# Replacements in a minibinder directed at a bacterial lactoylglutathione lyase

Target sequence: MEVTGLDHINITAPLALLENVRDFYLHVLALRQGPRPSGFRRQGFWLYAGEAPILHLTASETAGSDSPTTGYLDHVALRCRGLPETLRRLAEHCLSHSVEVVPGLGQTQIFLRDPSGLGVELNFVGEFPQAAERSV

Starting minibinder: QYTETYIYKGEIKDAKKGEKFFKKLADNNPDDKQVQKGFKAFKKKYKKAKKKSGSDDVPFTFEFTIERN

Backbone model:
Amino acid sequence: MEVTGLDHINITAPLALLENVRDFYLHVLALRQGPRPSGFRRQGFWLYAGEAPILHLTASETAGSDSPTTGYLDHVALRCRGLPETLRRLAEHCLSHSVEVVPGLGQTQIFLRDPSGLGVELNFVGEFPQAAERSV
Amino acid sequence: QYTETYIYKGEIKDAKKGEKFFKKLADNNPDDKQVQKGFKAFKKKYKKAKKKSGSDDVPFTFEFTIERN
């Protein structure tokens, strides 16, 4: 028996909120919506990083309940490239975030929350914000 | 309305990388008083930490937050 990696995460929410969550991951984080198997009872979306459906969104059947808690789960982390474009997207969408430069880990980390309240960390390994390049 | 928080966590020896970042932020926002103040505060704290430390392997952290409208 061997665990070989994290396959996906799932977010279950009322459809209206779930659509806001989907749009956040598509338009802010540039995931791609792609094929989802037929036969599920609930509506949903599968969001892809490259060829992998890493995020499953499932509509809850019950409206009006309070948001579920994730207990001690604080955030999920996504491996990313394109730090300058990411910073531009966050500013364009007016999204609160933090930018943490961690030279000891060789990375820059961006922290924010998705529309469901889930903490999201974006890891940019080998990327650091740089001084603006003069006409290069 | 939203906030941007900028954080450096490392050692004094690596703080030049943090300075490059905060300088780029300041150069790209020349009229933003919050960003300019944050960059000046970083440089001041870095100079004090380097002066006090006998070693560049000492932890050094800095953060500041700006509000956007």

The site centred on a target strand running from His97 to Val102, flanked by Cys94 to Ser96 and by Pro103, with a loop from Phe128 onward alongside. The binder's first strand paired with the target strand through backbone hydrogen bonds, while its first helix faced Val101, Pro103 and the loop. Below, residues numbered up to 69 belong to the binder, and those above 90 to the target.

Nothing was measured at the bench: all structures were computed, and each effect was judged by a prediction model's score for the interface. Each mutant was made from, and compared with, the incumbent, the best design up to that point.

## 1. E4F, G10S, K24V

Together, E4F, G10S and K24V were predicted to destabilize the complex severely. Glu4 had rested against target His97 and Lys24 against Gln130 and Ala131, whereas Gly10 had no steady partner. The mutant could not be placed reliably, so the responsible replacement remained unidentified.

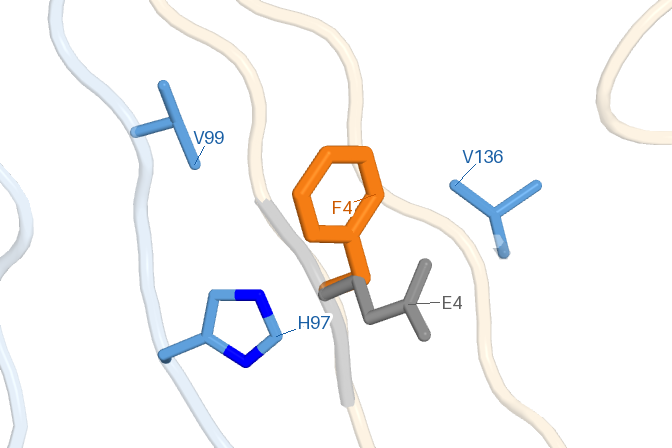
E4F with target His97, Val99 and Val136, showing the old side chain in gray, the new in orange and target residues in blue. Throughout, dashed lines are the polar contacts of just the one model drawn; the text goes by what most predictions agree on, which may be fewer bonds.

## 2. K9Y, F21M, K24D, A41E

The mutant carrying K9Y, F21M, K24D and A41E was inferior by the score. Tyr9 kept the backbone bond to target Val101 but lost the lysine's packing and salt bridge with Glu100, a plausible cost. Met21 still touched Val101 and Pro129, Asp24 added a hydrogen bond to the Ala131 backbone, and Glu41 lay outside the interface.

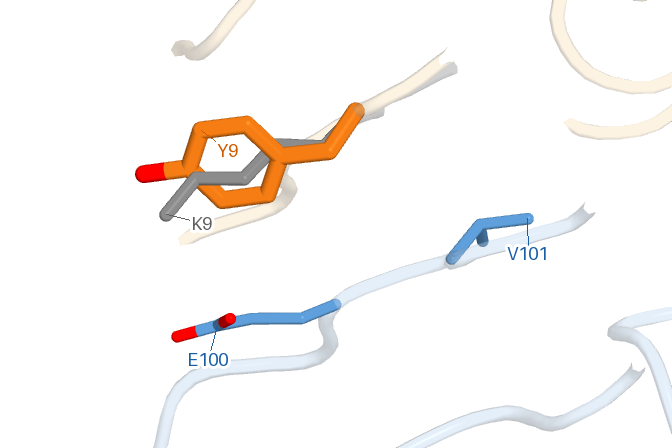
K9Y beside target Glu100 and Val101.

## 3. I7T, K24D, E67D

I7T, K24D and E67D were jointly predicted to be strongly deleterious. Thr7 retained the backbone bonds to target Val99 and Val101 and the contact with Glu100, though with less nonpolar surface than isoleucine. Asp24 no longer reached Gln130, Lys17 lost Pro103, and position 67 had no steady contact. Weaker packing along the helix may have contributed.

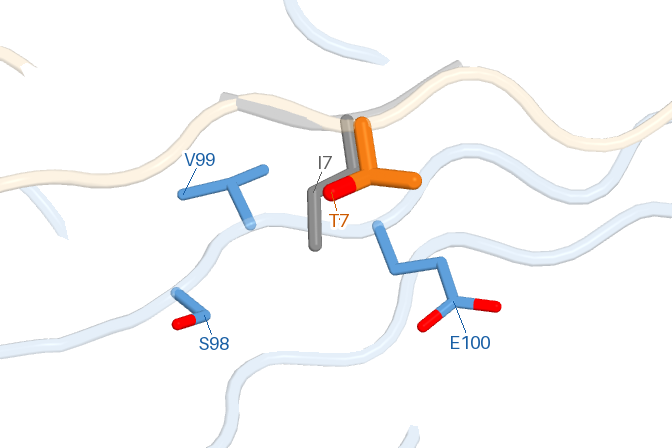
I7T with target Ser98, Val99 and Glu100.

## 4. K9V

K9V alone made the design far inferior by the score, and no dependable binding mode emerged. Lys9 had lain along target Glu100 and paired with its charge. Valine suits strands, but is short and neutral, so it probably could replace neither interaction.

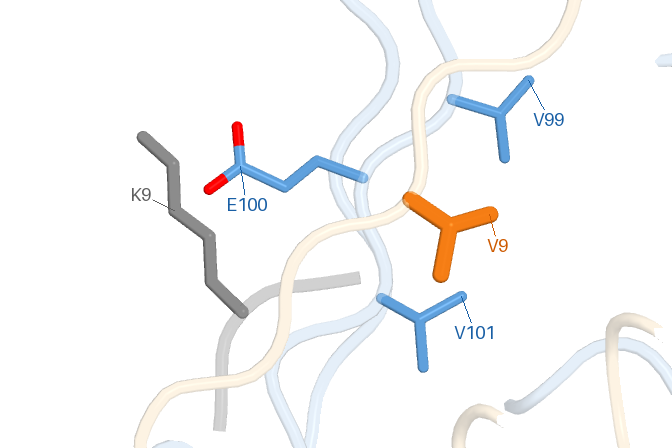
K9V, laid onto the earlier design's pose, with target Val99, Glu100 and Val101.

## 5. K24A

K24A was predicted to stabilize the complex, and this mutant became the incumbent. Ala24 still contacted target Gln130 and Ala131, and binder Asn28, one helical turn further on, gained hydrogen bonds to the backbones of Gln130 and Ala132. Removing the long lysine may have let the loop settle against the helix.

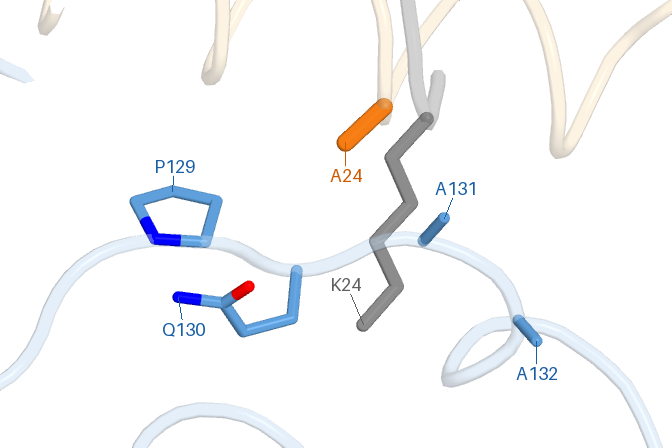
K24A next to target Pro129, Gln130, Ala131 and Ala132.

## 6. T3N, Y6V, I7R, F21K

Combining T3N, Y6V, I7R and F21K was predicted to be highly deleterious, leaving the binder's position uncertain. Thr3 and Ile7 had hydrogen-bonded to the target strand, Tyr6 had covered Val99, and Phe21 had by then met Val99, Val101 and Pro129. Shrinking one aromatic residue and replacing the other with a charge could have stripped this nonpolar patch, although neither change was isolated.

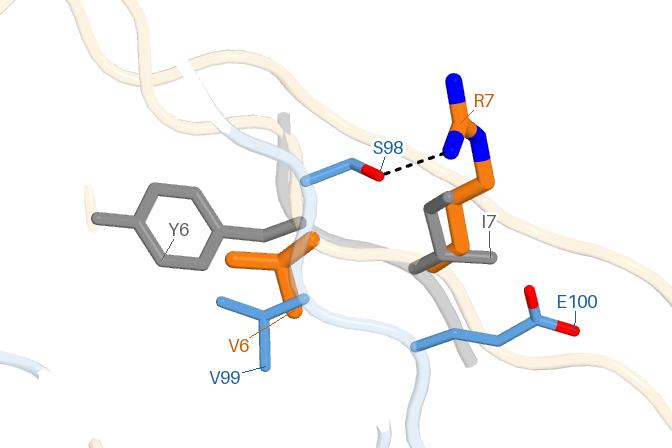
I7R and Y6V with target Ser98, Val99 and Glu100.

## 7. K17I, K20E, V58D, T61N

With K17I, K20E, V58D and T61N, the design was superior by the score, and all four were carried forward. Lys17 had touched target Pro103, and Ile17 reached Phe128 as well. The other three positions had no steady contacts, and Asn28 lost its bond to Gln130. A hydrophobic side chain between two rings was the likeliest source of the gain, though it was not tested separately.

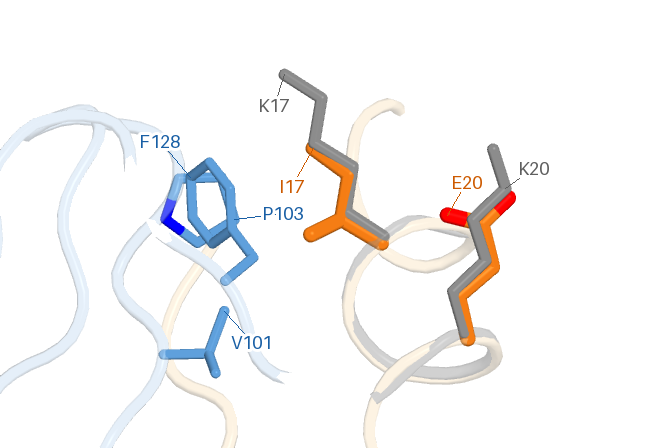
K17I and K20E with target Val101, Pro103 and Phe128.

## 8. T5S, K9S, D14L, F21L

A large destabilization was predicted for T5S, K9S, D14L and F21L together, and the model found no trustworthy arrangement. Thr5 had lain against target Ser98 and Asp14 against Pro103. Ser9 lacked the charge for Glu100, and Leu21 offered the valines less surface than phenylalanine. Given the K9V result, losing the lysine might have sufficed.

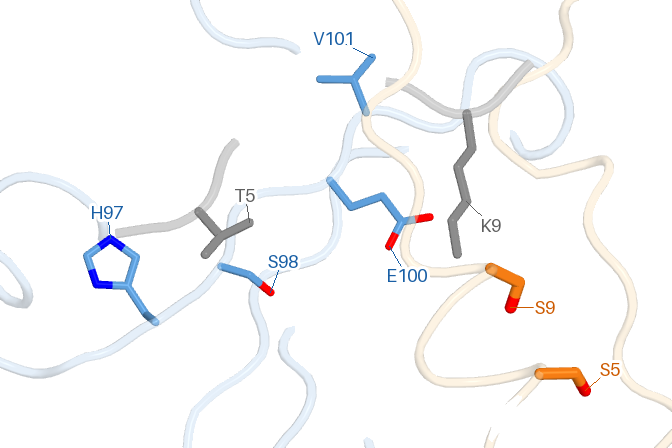
T5S and K9S, laid onto the earlier design's pose, with target His97, Ser98, Glu100 and Val101.

## 9. E11A, I17E, A24D, E67K

The score placed the E11A, I17E, A24D and E67K mutant far below the incumbent. Glu17 kept target Pro103 but lost Phe128, Asp24 kept Ala131 but lost Gln130, and Phe21 parted from Val99. Positions 11 and 67 had no steady partners. The two new carboxylates probably suited the helix's largely nonpolar contact face poorly.

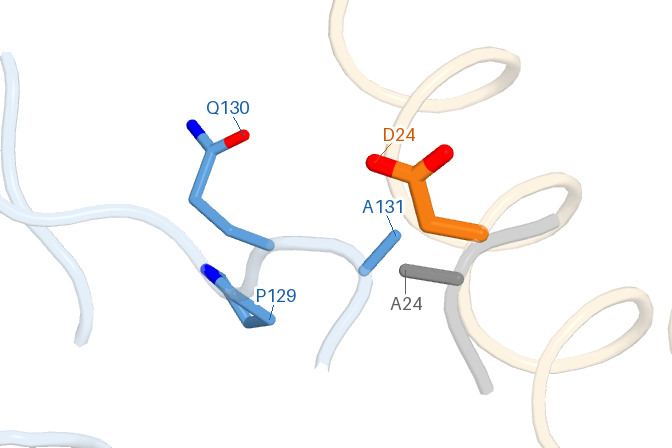
A24D beside target Pro129, Gln130 and Ala131.

## 10. E4M, I17T, F21I, N28G

E4M, I17T, F21I and N28G were predicted to destabilize the complex greatly, and no reliable placement was obtained. Glu4 had contacted target His97, while Asn28 had only grazed the loop. Smaller side chains at 17 and 21 may have left the surface around Val101 and Phe128 underfilled, and glycine may have weakened the helix.

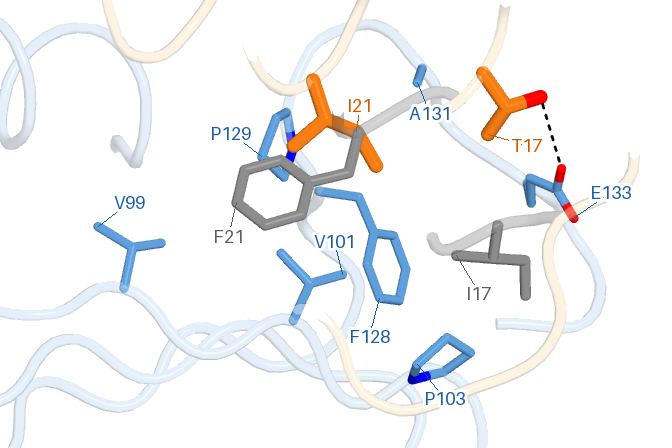
F21I and I17T with target Val99, Val101, Pro103, Phe128, Pro129, Ala131 and Glu133.

## 11. E4R, I7L, K9A

The triple replacement E4R, I7L and K9A was far inferior by the score, with its docking unresolved. All three altered the pairing strand, at positions that had contacted target His97 or Glu100. Alanine could not form the salt bridge, and leucine favors strands less than isoleucine does, but their contributions could not be separated.

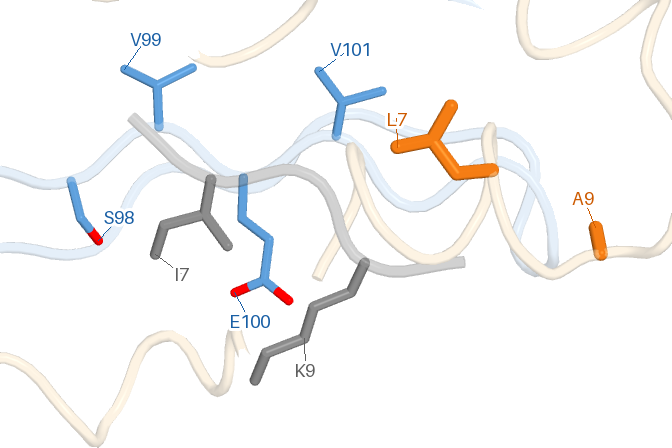
I7L and K9A, laid onto the earlier design's pose, with target Ser98, Val99, Glu100 and Val101.

## 12. Y2W

Y2W was predicted to be neutral and was not retained. Like tyrosine, Trp2 lay against target Cys94, Leu95 and Ser96, so the larger ring found no new partner. Elsewhere, Ala24 lost contact with Gln130 without evident cost.

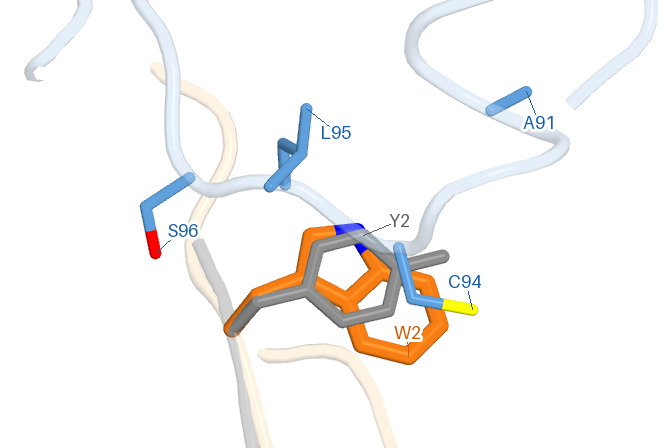
Y2W with target Ala91, Cys94, Leu95 and Ser96.

## 13. N28D, A41E, Y46L

N28D, A41E and Y46L together were predicted to be beneficial, and all passed into the incumbent. Asn28 had brushed target Gln130, Ala131 and Ala132, but Asp28 made no steady contact, nor did positions 41 and 46 in the second helix. Ala24 also lost Ala131. The contacts did not explain the improvement.

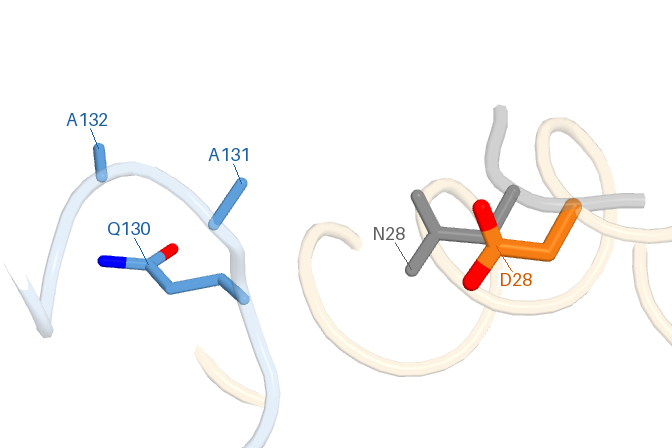
N28D near target Gln130, Ala131 and Ala132.

## 14. Y2F

Y2F left the score essentially unchanged, and the incumbent stood. Phe2 preserved the contacts with target Cys94, Leu95 and Ser96, while Ala24 regained Ala131. The tyrosine hydroxyl thus appeared dispensable, with all three aromatic residues serving about equally.

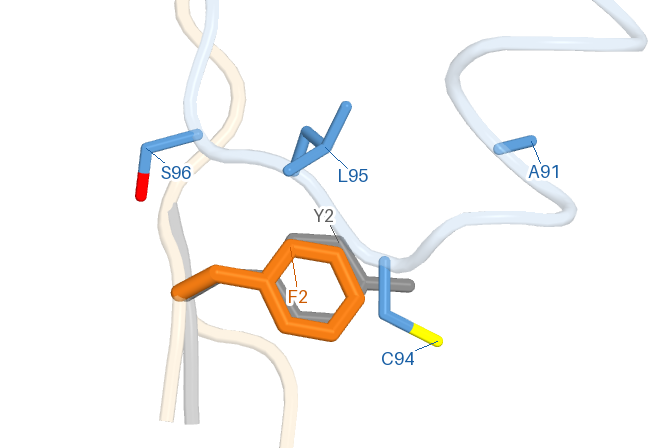
Y2F with target Ala91, Cys94, Leu95 and Ser96.

## 15. K9R

Although conservative, K9R was predicted to destabilize the complex. Arg9 kept the salt bridge with target Glu100 and the backbone bond to Val101, but lost the packing against Glu100. New contacts from Gln1 to Ser96 and from Tyr8 to Val101 did not compensate. The fit of lysine therefore seemed to matter in addition to its charge.

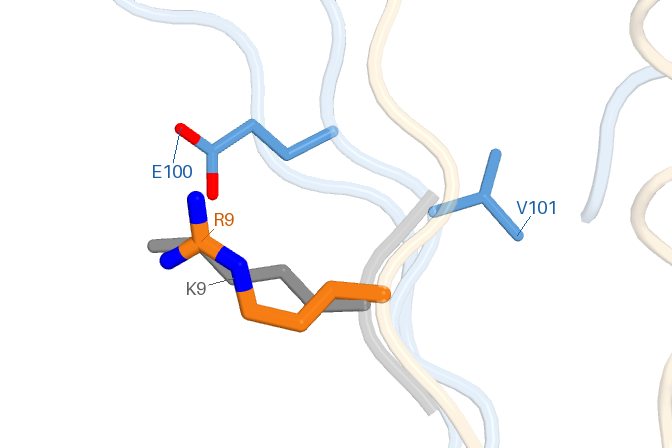
K9R beside target Glu100 and Val101.

## 16. T5A, K9S, F21L, A24I

The prediction for T5A, K9S, F21L and A24I was strongly deleterious, with no credible pose. The replacements shortened the side chains that had met target Ser98, Glu100 and the Val99, Val101 and Pro129 patch, and added bulk beside Gln130. K9S and F21L had also occurred in mutant 8, making them suspects without distinguishing between them.

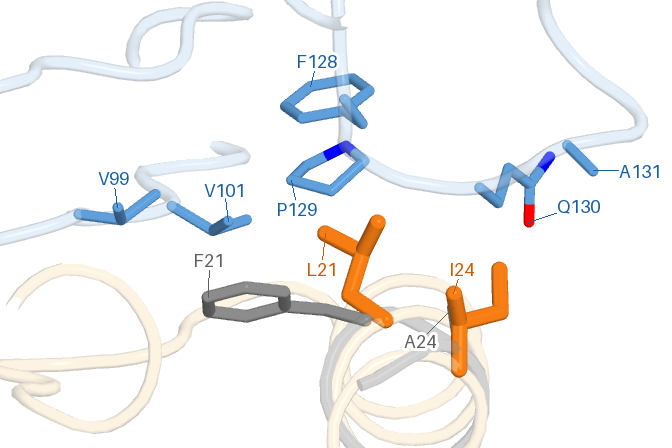
F21L and A24I, laid onto the earlier design's pose, with target Val99, Val101, Phe128, Pro129, Gln130 and Ala131.

## 17. E4Y, Y8I, E20Q

E4Y, Y8I and E20Q yielded a design markedly inferior by the score. Tyr4 kept target His97 and added Val136, Ile8 touched Val101 instead of Pro103, and Gln20 lost the glutamate's faint contacts with Pro129 and Gln130. Ala24 gained Ala131, and Asp28 formed a salt bridge with Arg134. Losing the aromatic ring at Pro103 may have outweighed these additions, but the contacts gave no clear cause.

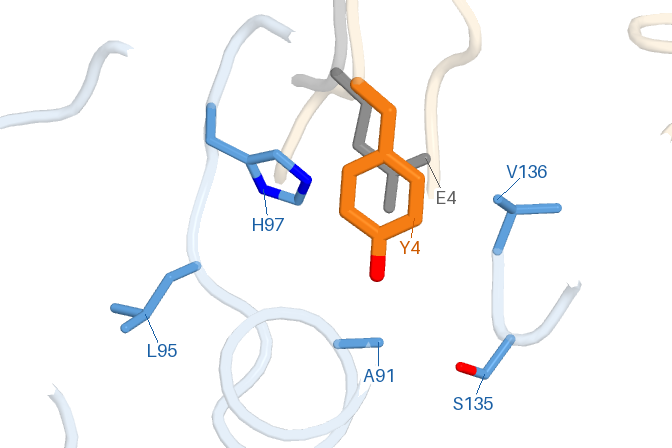
E4Y with target Ala91, Leu95, His97, Ser135 and Val136.

## 18. I7H

I7H was predicted to be deleterious. His7 kept the backbone bonds to target Val99 and Val101 and the contact with Glu100, while Tyr8 gained Val101 and Ala24 gained Ala131. No lost contact accounted for the decline. Isoleucine's combination of hydrophobicity and β-branching, which no replacement tried here shared, may have supported the strand better.

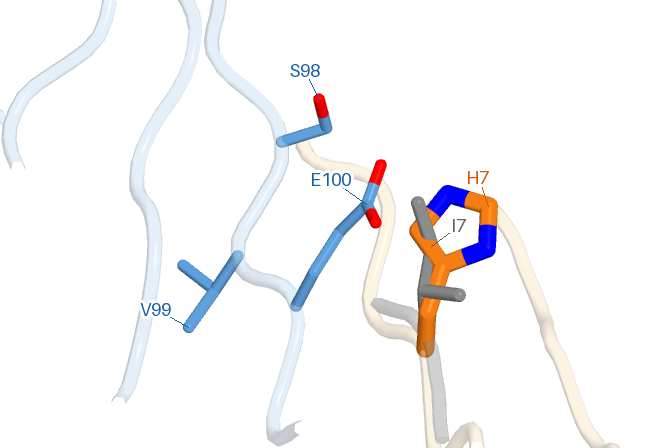
I7H with target Ser98, Val99 and Glu100.

## The resulting design and the target's preferences

The best design was mutant 13, which carried K17I, K20E, K24A, N28D, A41E, Y46L, V58D and T61N. It was far superior to the start by the score, and its interface was predicted with confidence.

Final sequence: QYTETYIYKGEIKDAKIGEEFFKALADDNPDDKQVQKGFKEFKKKLKKAKKKSGSDDDPFNFEFTIERN

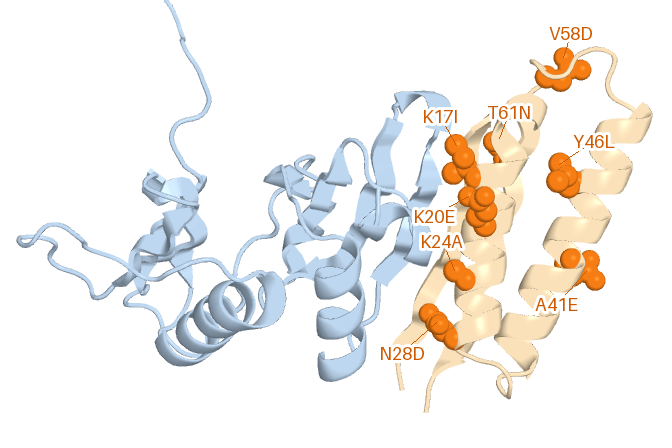
The whole final complex, with the target in pale blue, the binder in pale orange and side chains differing from the start as orange spheres.

The predictions favored a binder strand paired with target His97, Val99 and Val101 through the backbones of positions 3, 5, 7 and 9. Lysine at 9, against Glu100, and isoleucine at 7 had the clearest support, since single replacements at both scored worse. Position 2 accepted any of the three aromatic residues tried. Glu4, Thr5, Tyr6 and Tyr8 were changed only in combinations, all unfavorable, so keeping them was the cautious choice.

On the helix, the predictions favored a small alanine at 24 beside Gln130. With less direct evidence, they also favored a hydrophobic residue at 17 against Pro103 and Phe128, and phenylalanine at 21 over Val99, Val101 and Pro129. They argued against replacing Lys9, even with arginine, against shrinking Phe21, and against charge at 17, 21 or 24 or bulk at 24. Additional contacts alone did not ensure stronger predicted binding.